The starting design is a 119-residue nanobody that sits against a serine/threonine protein phosphatase, using its CDR2 and CDR3 loops and part of its framework. All structures and binding effects described here are computed, not measured.

Target sequence: MPRPDWTPHRRDDGELLGWIHPEGDDWVAVDVLGRPASVPTEWLDAEAALEEHGIAWLADPWMLEGEGDRPLRVRILEVTPDEEGVPGRIVVKIDDFGDMTRPATAQFTLAWPIPDRLRPPRDGDPDPRTISR

Starting nanobody: EVQLVESGGGLVQPGGSLRLSCAASGFTLSNYAHSWVRQAPGKGLEWIGKIDVDGITIYNPSLKSLVTISRDNSKNTLYLQMNSLRAEDTATYYCARRLFSIGKVTTIWGQGTTVTVSS

In silico complex, binder last:
Amino acid sequence: MPRPDWTPHRRDDGELLGWIHPEGDDWVAVDVLGRPASVPTEWLDAEAALEEHGIAWLADPWMLEGEGDRPLRVRILEVTPDEEGVPGRIVVKIDDFGDMTRPATAQFTLAWPIPDRLRPPRDGDPDPRTISR
Amino acid sequence: EVQLVESGGGLVQPGGSLRLSCAASGFTLSNYAHSWVRQAPGKGLEWIGKIDVDGITIYNPSLKSLVTISRDNSKNTLYLQMNSLRAEDTATYYCARRLFSIGKVTTIWGQGTTVTVSS
């Protein structure tokens, strides 16, 4: 378990979707990256929140800040949560063909839970496949 | 037909104990996760605990010392044992079968059984 009072929640096919932990009289769902997946709510809704949240988004592009003058597009290769005193990690690989300063095989090892500098894409981010002509 | 029927509710004195039953029909109880929840008059749902397919039980920490969930697979029945009952435990008690699919949760509810804790 990543933390003492975190209960794993798995989909019926056995896939881990995240954890649920108490917060006062309520419950909070947490995804596999360690992000809140619900507001504090009752248990049945926290389970439903993880099912709706899913894990398919792990395969999406992500943006990594702090590795240069602009955000880099990356993809997640590995998520290893903390395990009872053993620090986890998140490994990403570059997926940004507009970045000419790094090899196409570059990888970055980040902490678990997800640091703020690894985030979903948002409007205004560079498109790494956009070619100036 | 798939059904859950709770029973064993009634009037109990403060400090007393009570065992509730949840009889399943139309499906095998041990193939699904189940939760016990309660609803006091005028209040929202409060989760008591769950039992998964492997028989692992997890409880609401605020109730953990007062409740025990068990099942008897030969009778296809789920149980909730409650001890040291207080007036605040007055509620309708439900069992619920939970099925977790990709992006979907399906819940089967029982009709509930009412527990009144009163002198």

Numbering is sequential along each chain and follows no antibody scheme. In the binder's framework, V37 and W109 rest on target L44, while W47, N60 and P61 gather around target W27. In CDR2, I58 meets target T7 and K50 pairs with target E47. CDR3 spans the helix carrying target L44, E47 and E51 and the neighbouring stretch from H9 to D12.

Each candidate makes one change to the template, the best design so far, and is compared with it.

## Candidate 1: I58H

Problem: Does I58H push predicted affinity up or down?

Solution: Neither, it seems, so the template stays. Histidine keeps isoleucine's contact with target T7 and adds P8. Binder K50 gains a hydrogen bond to that proline's backbone and binder P61 reaches target D5, but binder V37 leaves target L44.

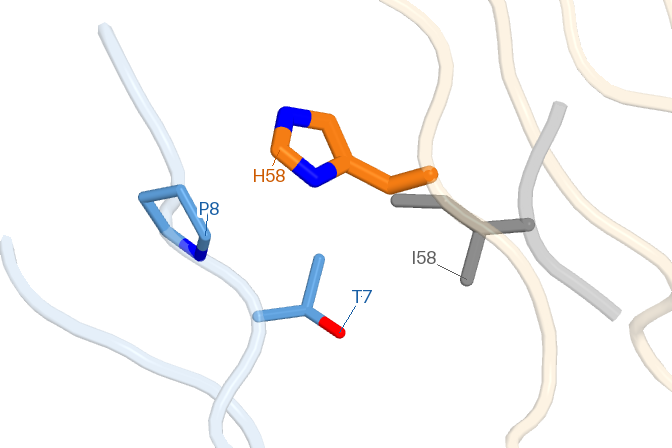
I58H beside target T7 and P8, with the old side chain gray, the new one orange and target residues blue. Each close-up shows one of several predicted models, with close polar atoms joined by dashes; only those that persist from model to model count as bonds in the text.

## Candidate 2: V53T

Problem: What is the expected binding outcome of V53T?

Solution: Likely impaired. This CDR2 valine has no lasting contact with the target, yet the more polar threonine leaves the binder without a reliable placement. The contacts don't explain why.

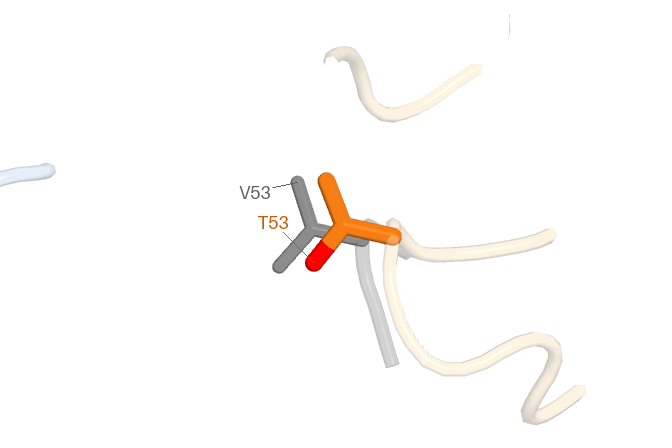
V53T, with no target residue near enough to draw.

## Candidate 3: K50R

Problem: In what direction, if any, would K50R move predicted binding?

Solution: Downward. Lysine lies against target W43 and forms a salt bridge with E47, whereas arginine yields no convincing complex. Both are positive, so the site probably needs lysine's slimmer shape too.

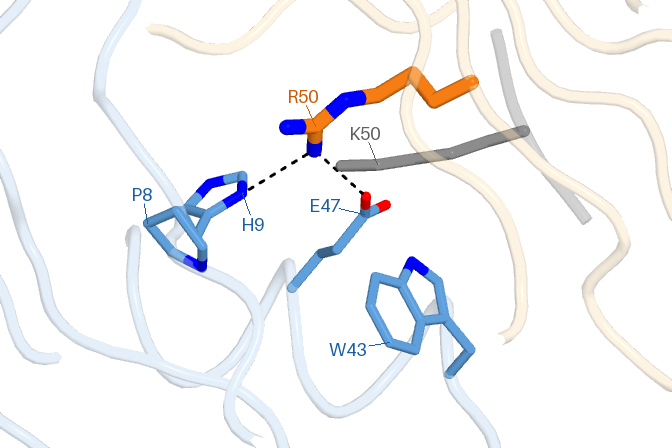
K50R with target P8, H9, W43 and E47.

## Candidate 4: L99V

Problem: How does modelled binding shift, if at all, with L99V?

Solution: It shifts upward, and V99 joins the template. Leucine and valine both merely graze target D12 from CDR3, so the contacts leave the gain unexplained.

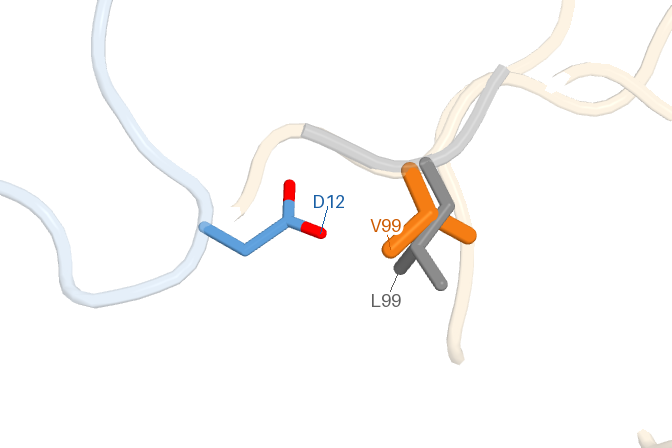
L99V near target D12.

## Candidate 5: F100P

Problem: Is F100P predicted to disrupt association with the target?

Solution: Yes, severely. In CDR3, phenylalanine nestles among target H9, R11, D12, E47 and E51 while its backbone hydrogen-bonds to D12. The proline variant cannot be placed reliably. Proline lacks both an aromatic ring and a backbone NH, and it restricts loop shape, any of which could matter.

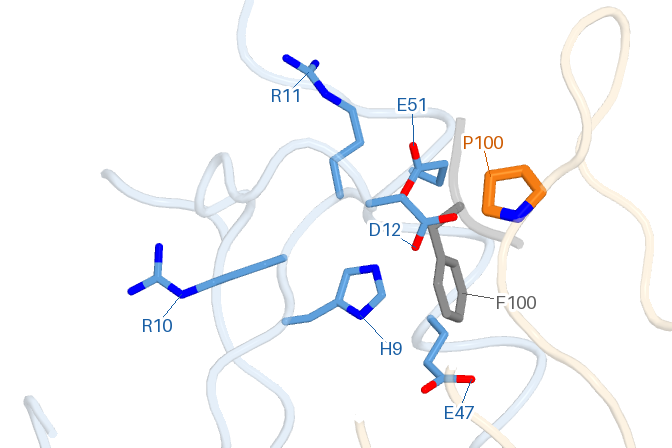
F100P overlaid on the template's pose, with target H9 to D12, E47 and E51.

## Candidate 6: R98I

Problem: Would you expect R98I to push affinity up or down?

Solution: Far down, in the prediction. This CDR3 arginine leans on target L44, hydrogen-bonds to its backbone and forms a salt bridge with E47. Isoleucine's side chain can make neither polar link, which may be why no trustworthy complex emerges.

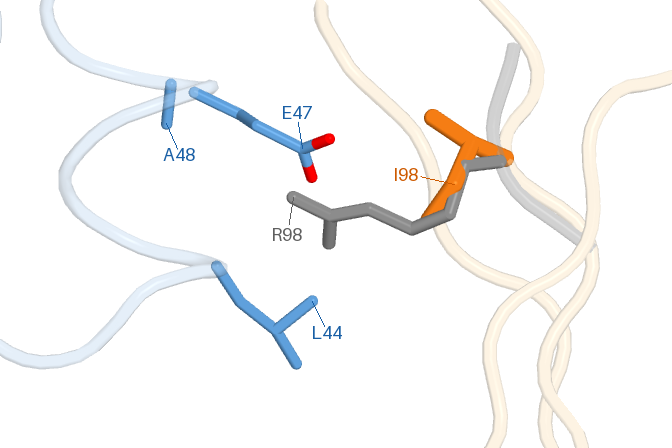
R98I overlaid on the template's pose, with target L44, E47 and A48.

## Candidate 7: I102G

Problem: How is I102G expected to bind relative to the template?

Solution: Likely better, and G102 is carried forward. Isoleucine rests on target R11, while glycine only brushes target E51. However, the backbones of binder S101 and G103 now hydrogen-bond to that glutamate. Glycine's flexibility plausibly lets CDR3 turn its NH groups toward the acid.

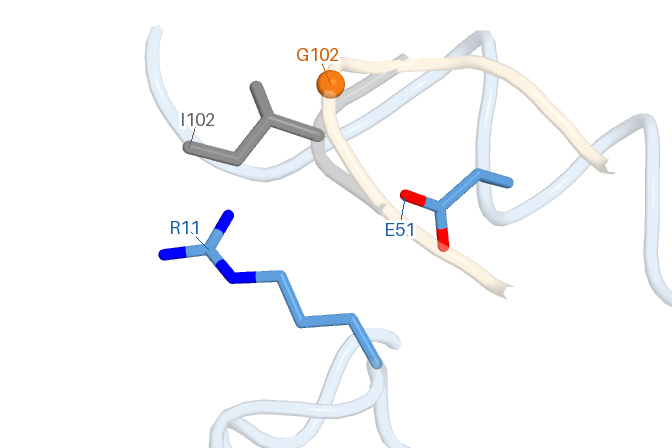
I102G with target R11 and E51.

## Candidate 8: I58H

Problem: With V99 and G102 in place, which way, if any, would I58H move predicted binding?

Solution: Upward, so H58 enters the template. As before, position 58 adds target P8 to T7, binder K50 bonds to the P8 backbone, binder P61 meets target D5, and binder V37 loses target L44. The same trade is neutral in candidate 1, so its value seems to depend on the rest of the binder.

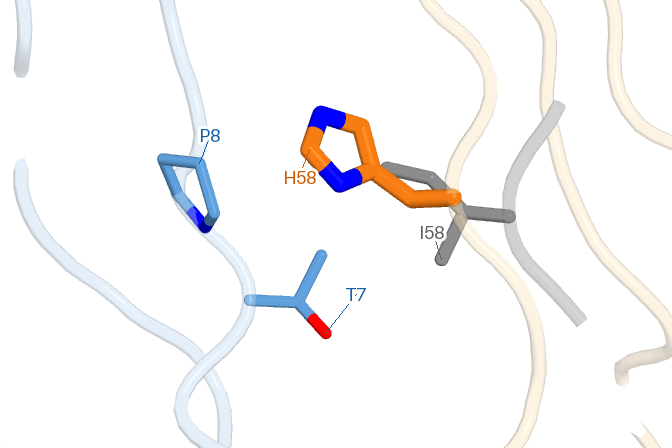
I58H next to target T7 and P8.

## Candidate 9: F100H

Problem: Can you tell how computed binding shifts, if at all, with F100H?

Solution: It shifts downward. Histidine keeps target H9, R11 and the backbone bonds to D12, but swaps E47 for E51. Binder G103 also loses its bond to target E51. A smaller, more polar ring may fill this site less well.

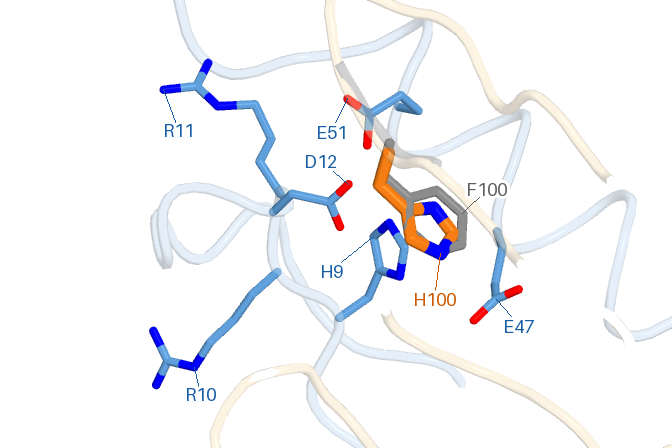
F100H with target H9 to D12, E47 and E51.

## Candidate 10: V99I

Problem: Does V99I disrupt the modelled association?

Solution: No, it is about the same, and valine stays. Isoleucine likewise only skims target D12. The bond from binder G103 to target E51 disappears at no clear cost.

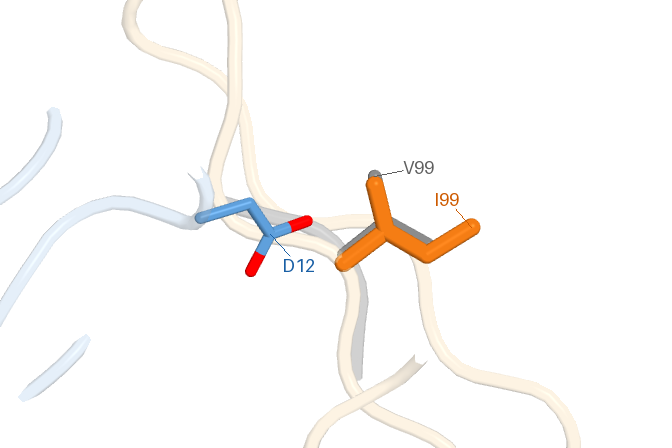
V99I near target D12.

## Candidate 11: R98Y

Problem: Does R98Y send predicted affinity up or down?

Solution: Sharply down, with no dependable bound arrangement. Tyrosine can pack and hydrogen-bond, as arginine does at target L44, but it cannot form the salt bridge to E47. Together with R98I, this suggests a need for a long, positive side chain.

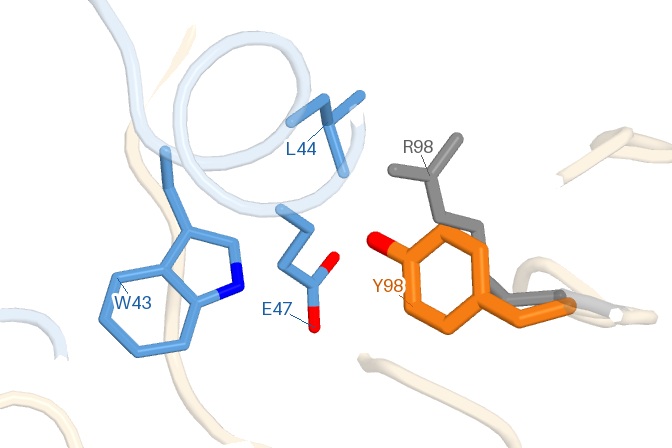
R98Y overlaid on the template's pose, with target W43, L44 and E47.

## Candidate 12: F100Y

Problem: What binding outcome should we expect from F100Y?

Solution: Likely impaired. Tyrosine touches target H9 and E51 but gives up R11, E47 and the bonds to D12. Binder S101 and G103 also release target E51. The added hydroxyl may keep the ring from seating, unsettling the loop.

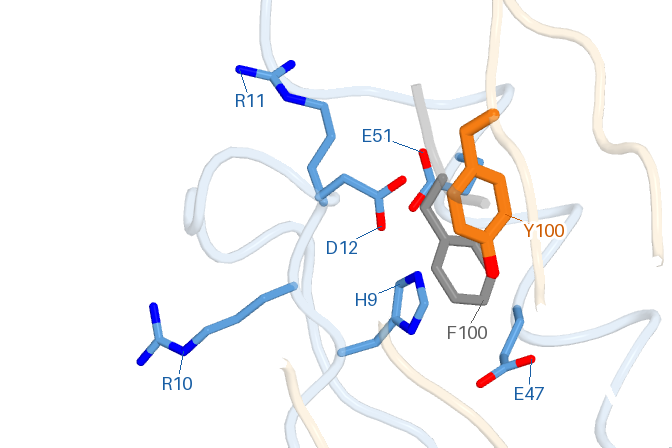
F100Y with target H9 to D12, E47 and E51.

## Candidate 13: F100N

Problem: In what direction, if any, would F100N move modelled binding?

Solution: Downward. Asparagine replaces phenylalanine's contacts with a hydrogen bond to target E51, and the nanobody shifts. Binder R98 leaves target L44 and gains a salt bridge to E51, while binder S101 loses its bond there. Binder Y32 and V105 find target D12 and E52, respectively, apparently without making up for the ring.

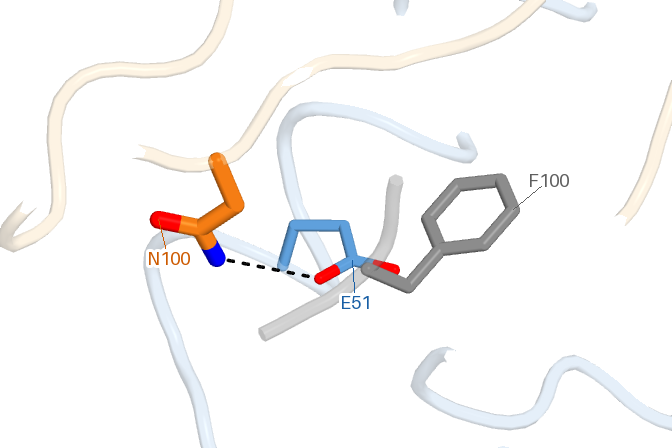
F100N near target E51, with the old binder laid onto the new pose.

## Candidate 14: F100L

Problem: How does predicted binding shift, if at all, with F100L?

Solution: It shifts downward. Leucine loses phenylalanine's contacts and scarcely reaches target E51. The nanobody moves, so that binder A33, K50 and V105 hydrogen-bond to target D12, H9 and E52, respectively, while binder S101 and G103 let go of target E51. Hydrophobicity alone seems insufficient here.

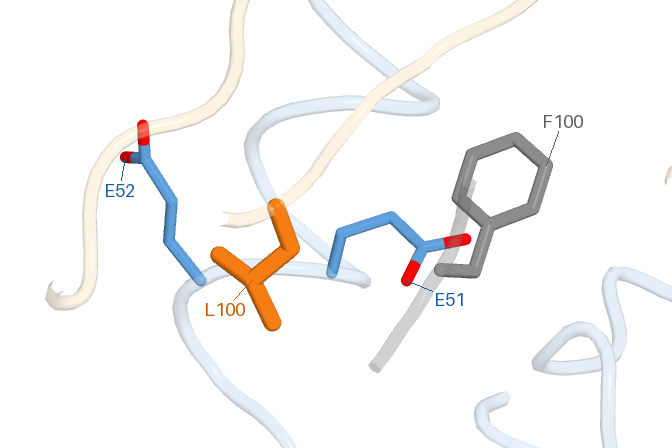
F100L near target E51 and E52, with the old binder laid onto the new pose.

## Candidate 15: V99T

Problem: Is V99T expected to disrupt association?

Solution: No, it looks unaffected, and the template stands. Threonine resembles valine in shape and makes the same glancing contact with target D12. Valine, isoleucine and threonine all branch at the beta carbon, which may suit this loop better than leucine's shape.

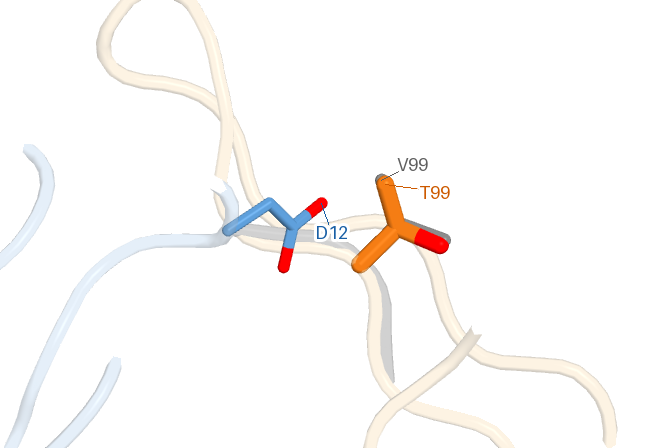
V99T near target D12.

## Candidate 16: K50Y

Problem: Would K50Y push computed affinity up or down?

Solution: Down, by a wide margin. Lysine links the target's P8 backbone, W43 and E47, and with tyrosine no credible complex appears. A bulky, neutral ring cannot supply the salt bridge and probably crowds the site.

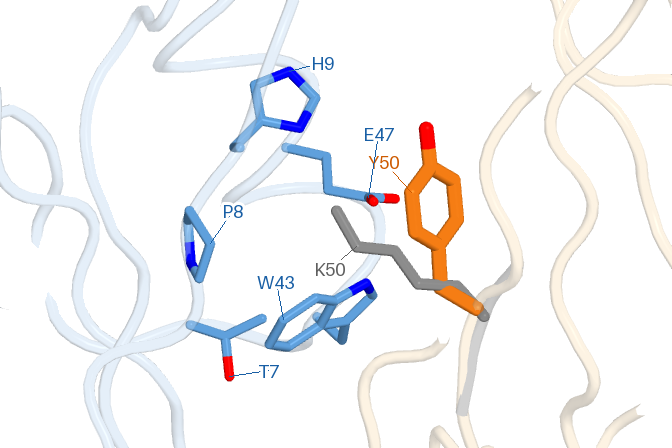
K50Y overlaid on the template's pose, with target T7, P8, H9, W43 and E47.

## Candidate 17: K104R

Problem: What is the expected binding outcome of K104R?

Solution: Likely comparable, so lysine stays. Both residues have only marginal contact with target E51 from CDR3, which may be why the shape of the positive group matters little.

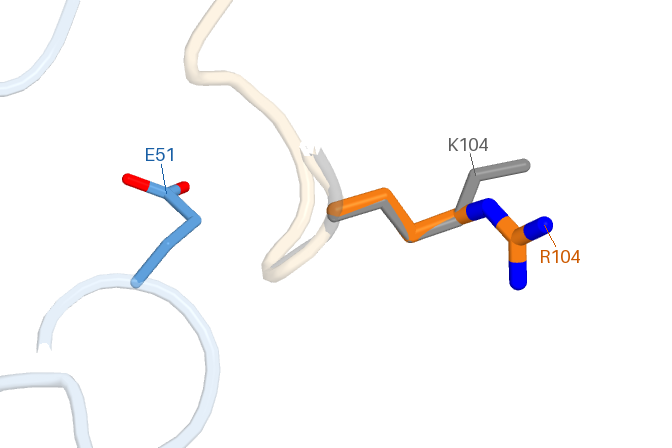
K104R near target E51.

## What the predictions favor

The best design is candidate 8, which combines I58H, L99V and I102G. It is predicted to bind far better than the start, with moderate confidence in its modelled interface.

Final sequence: EVQLVESGGGLVQPGGSLRLSCAASGFTLSNYAHSWVRQAPGKGLEWIGKIDVDGITHYNPSLKSLVTISRDNSKNTLYLQMNSLRAEDTATYYCARRVFSGGKVTTIWGQGTTVTVSS

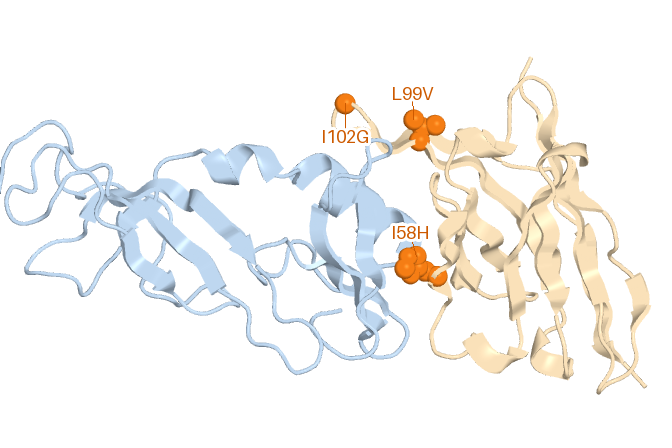
The final complex, with the target pale blue, the binder pale orange and side chains that differ from the start as orange spheres.

The predictions favor a binder that meets target E47 with lysine at 50 and arginine at 98. They prefer phenylalanine at 100, its ring against target H9, R11 and E47 and its backbone bonded to D12. Glycine at 102 appears to help the neighbouring backbone reach target E51, and histidine at 58 helps once V99 and G102 are present. Binder W47 and W109 cover the target's hydrophobic W27, W43 and L44, though no candidate tests them.

Binder position 99 accepts any of the beta-branched residues, and 104 takes lysine or arginine. The predictions argue against threonine at 53, arginine at 50 and even close relatives of phenylalanine at 100. The changes most worth avoiding are proline at 100 and the neutral replacements tried at 50 and 98.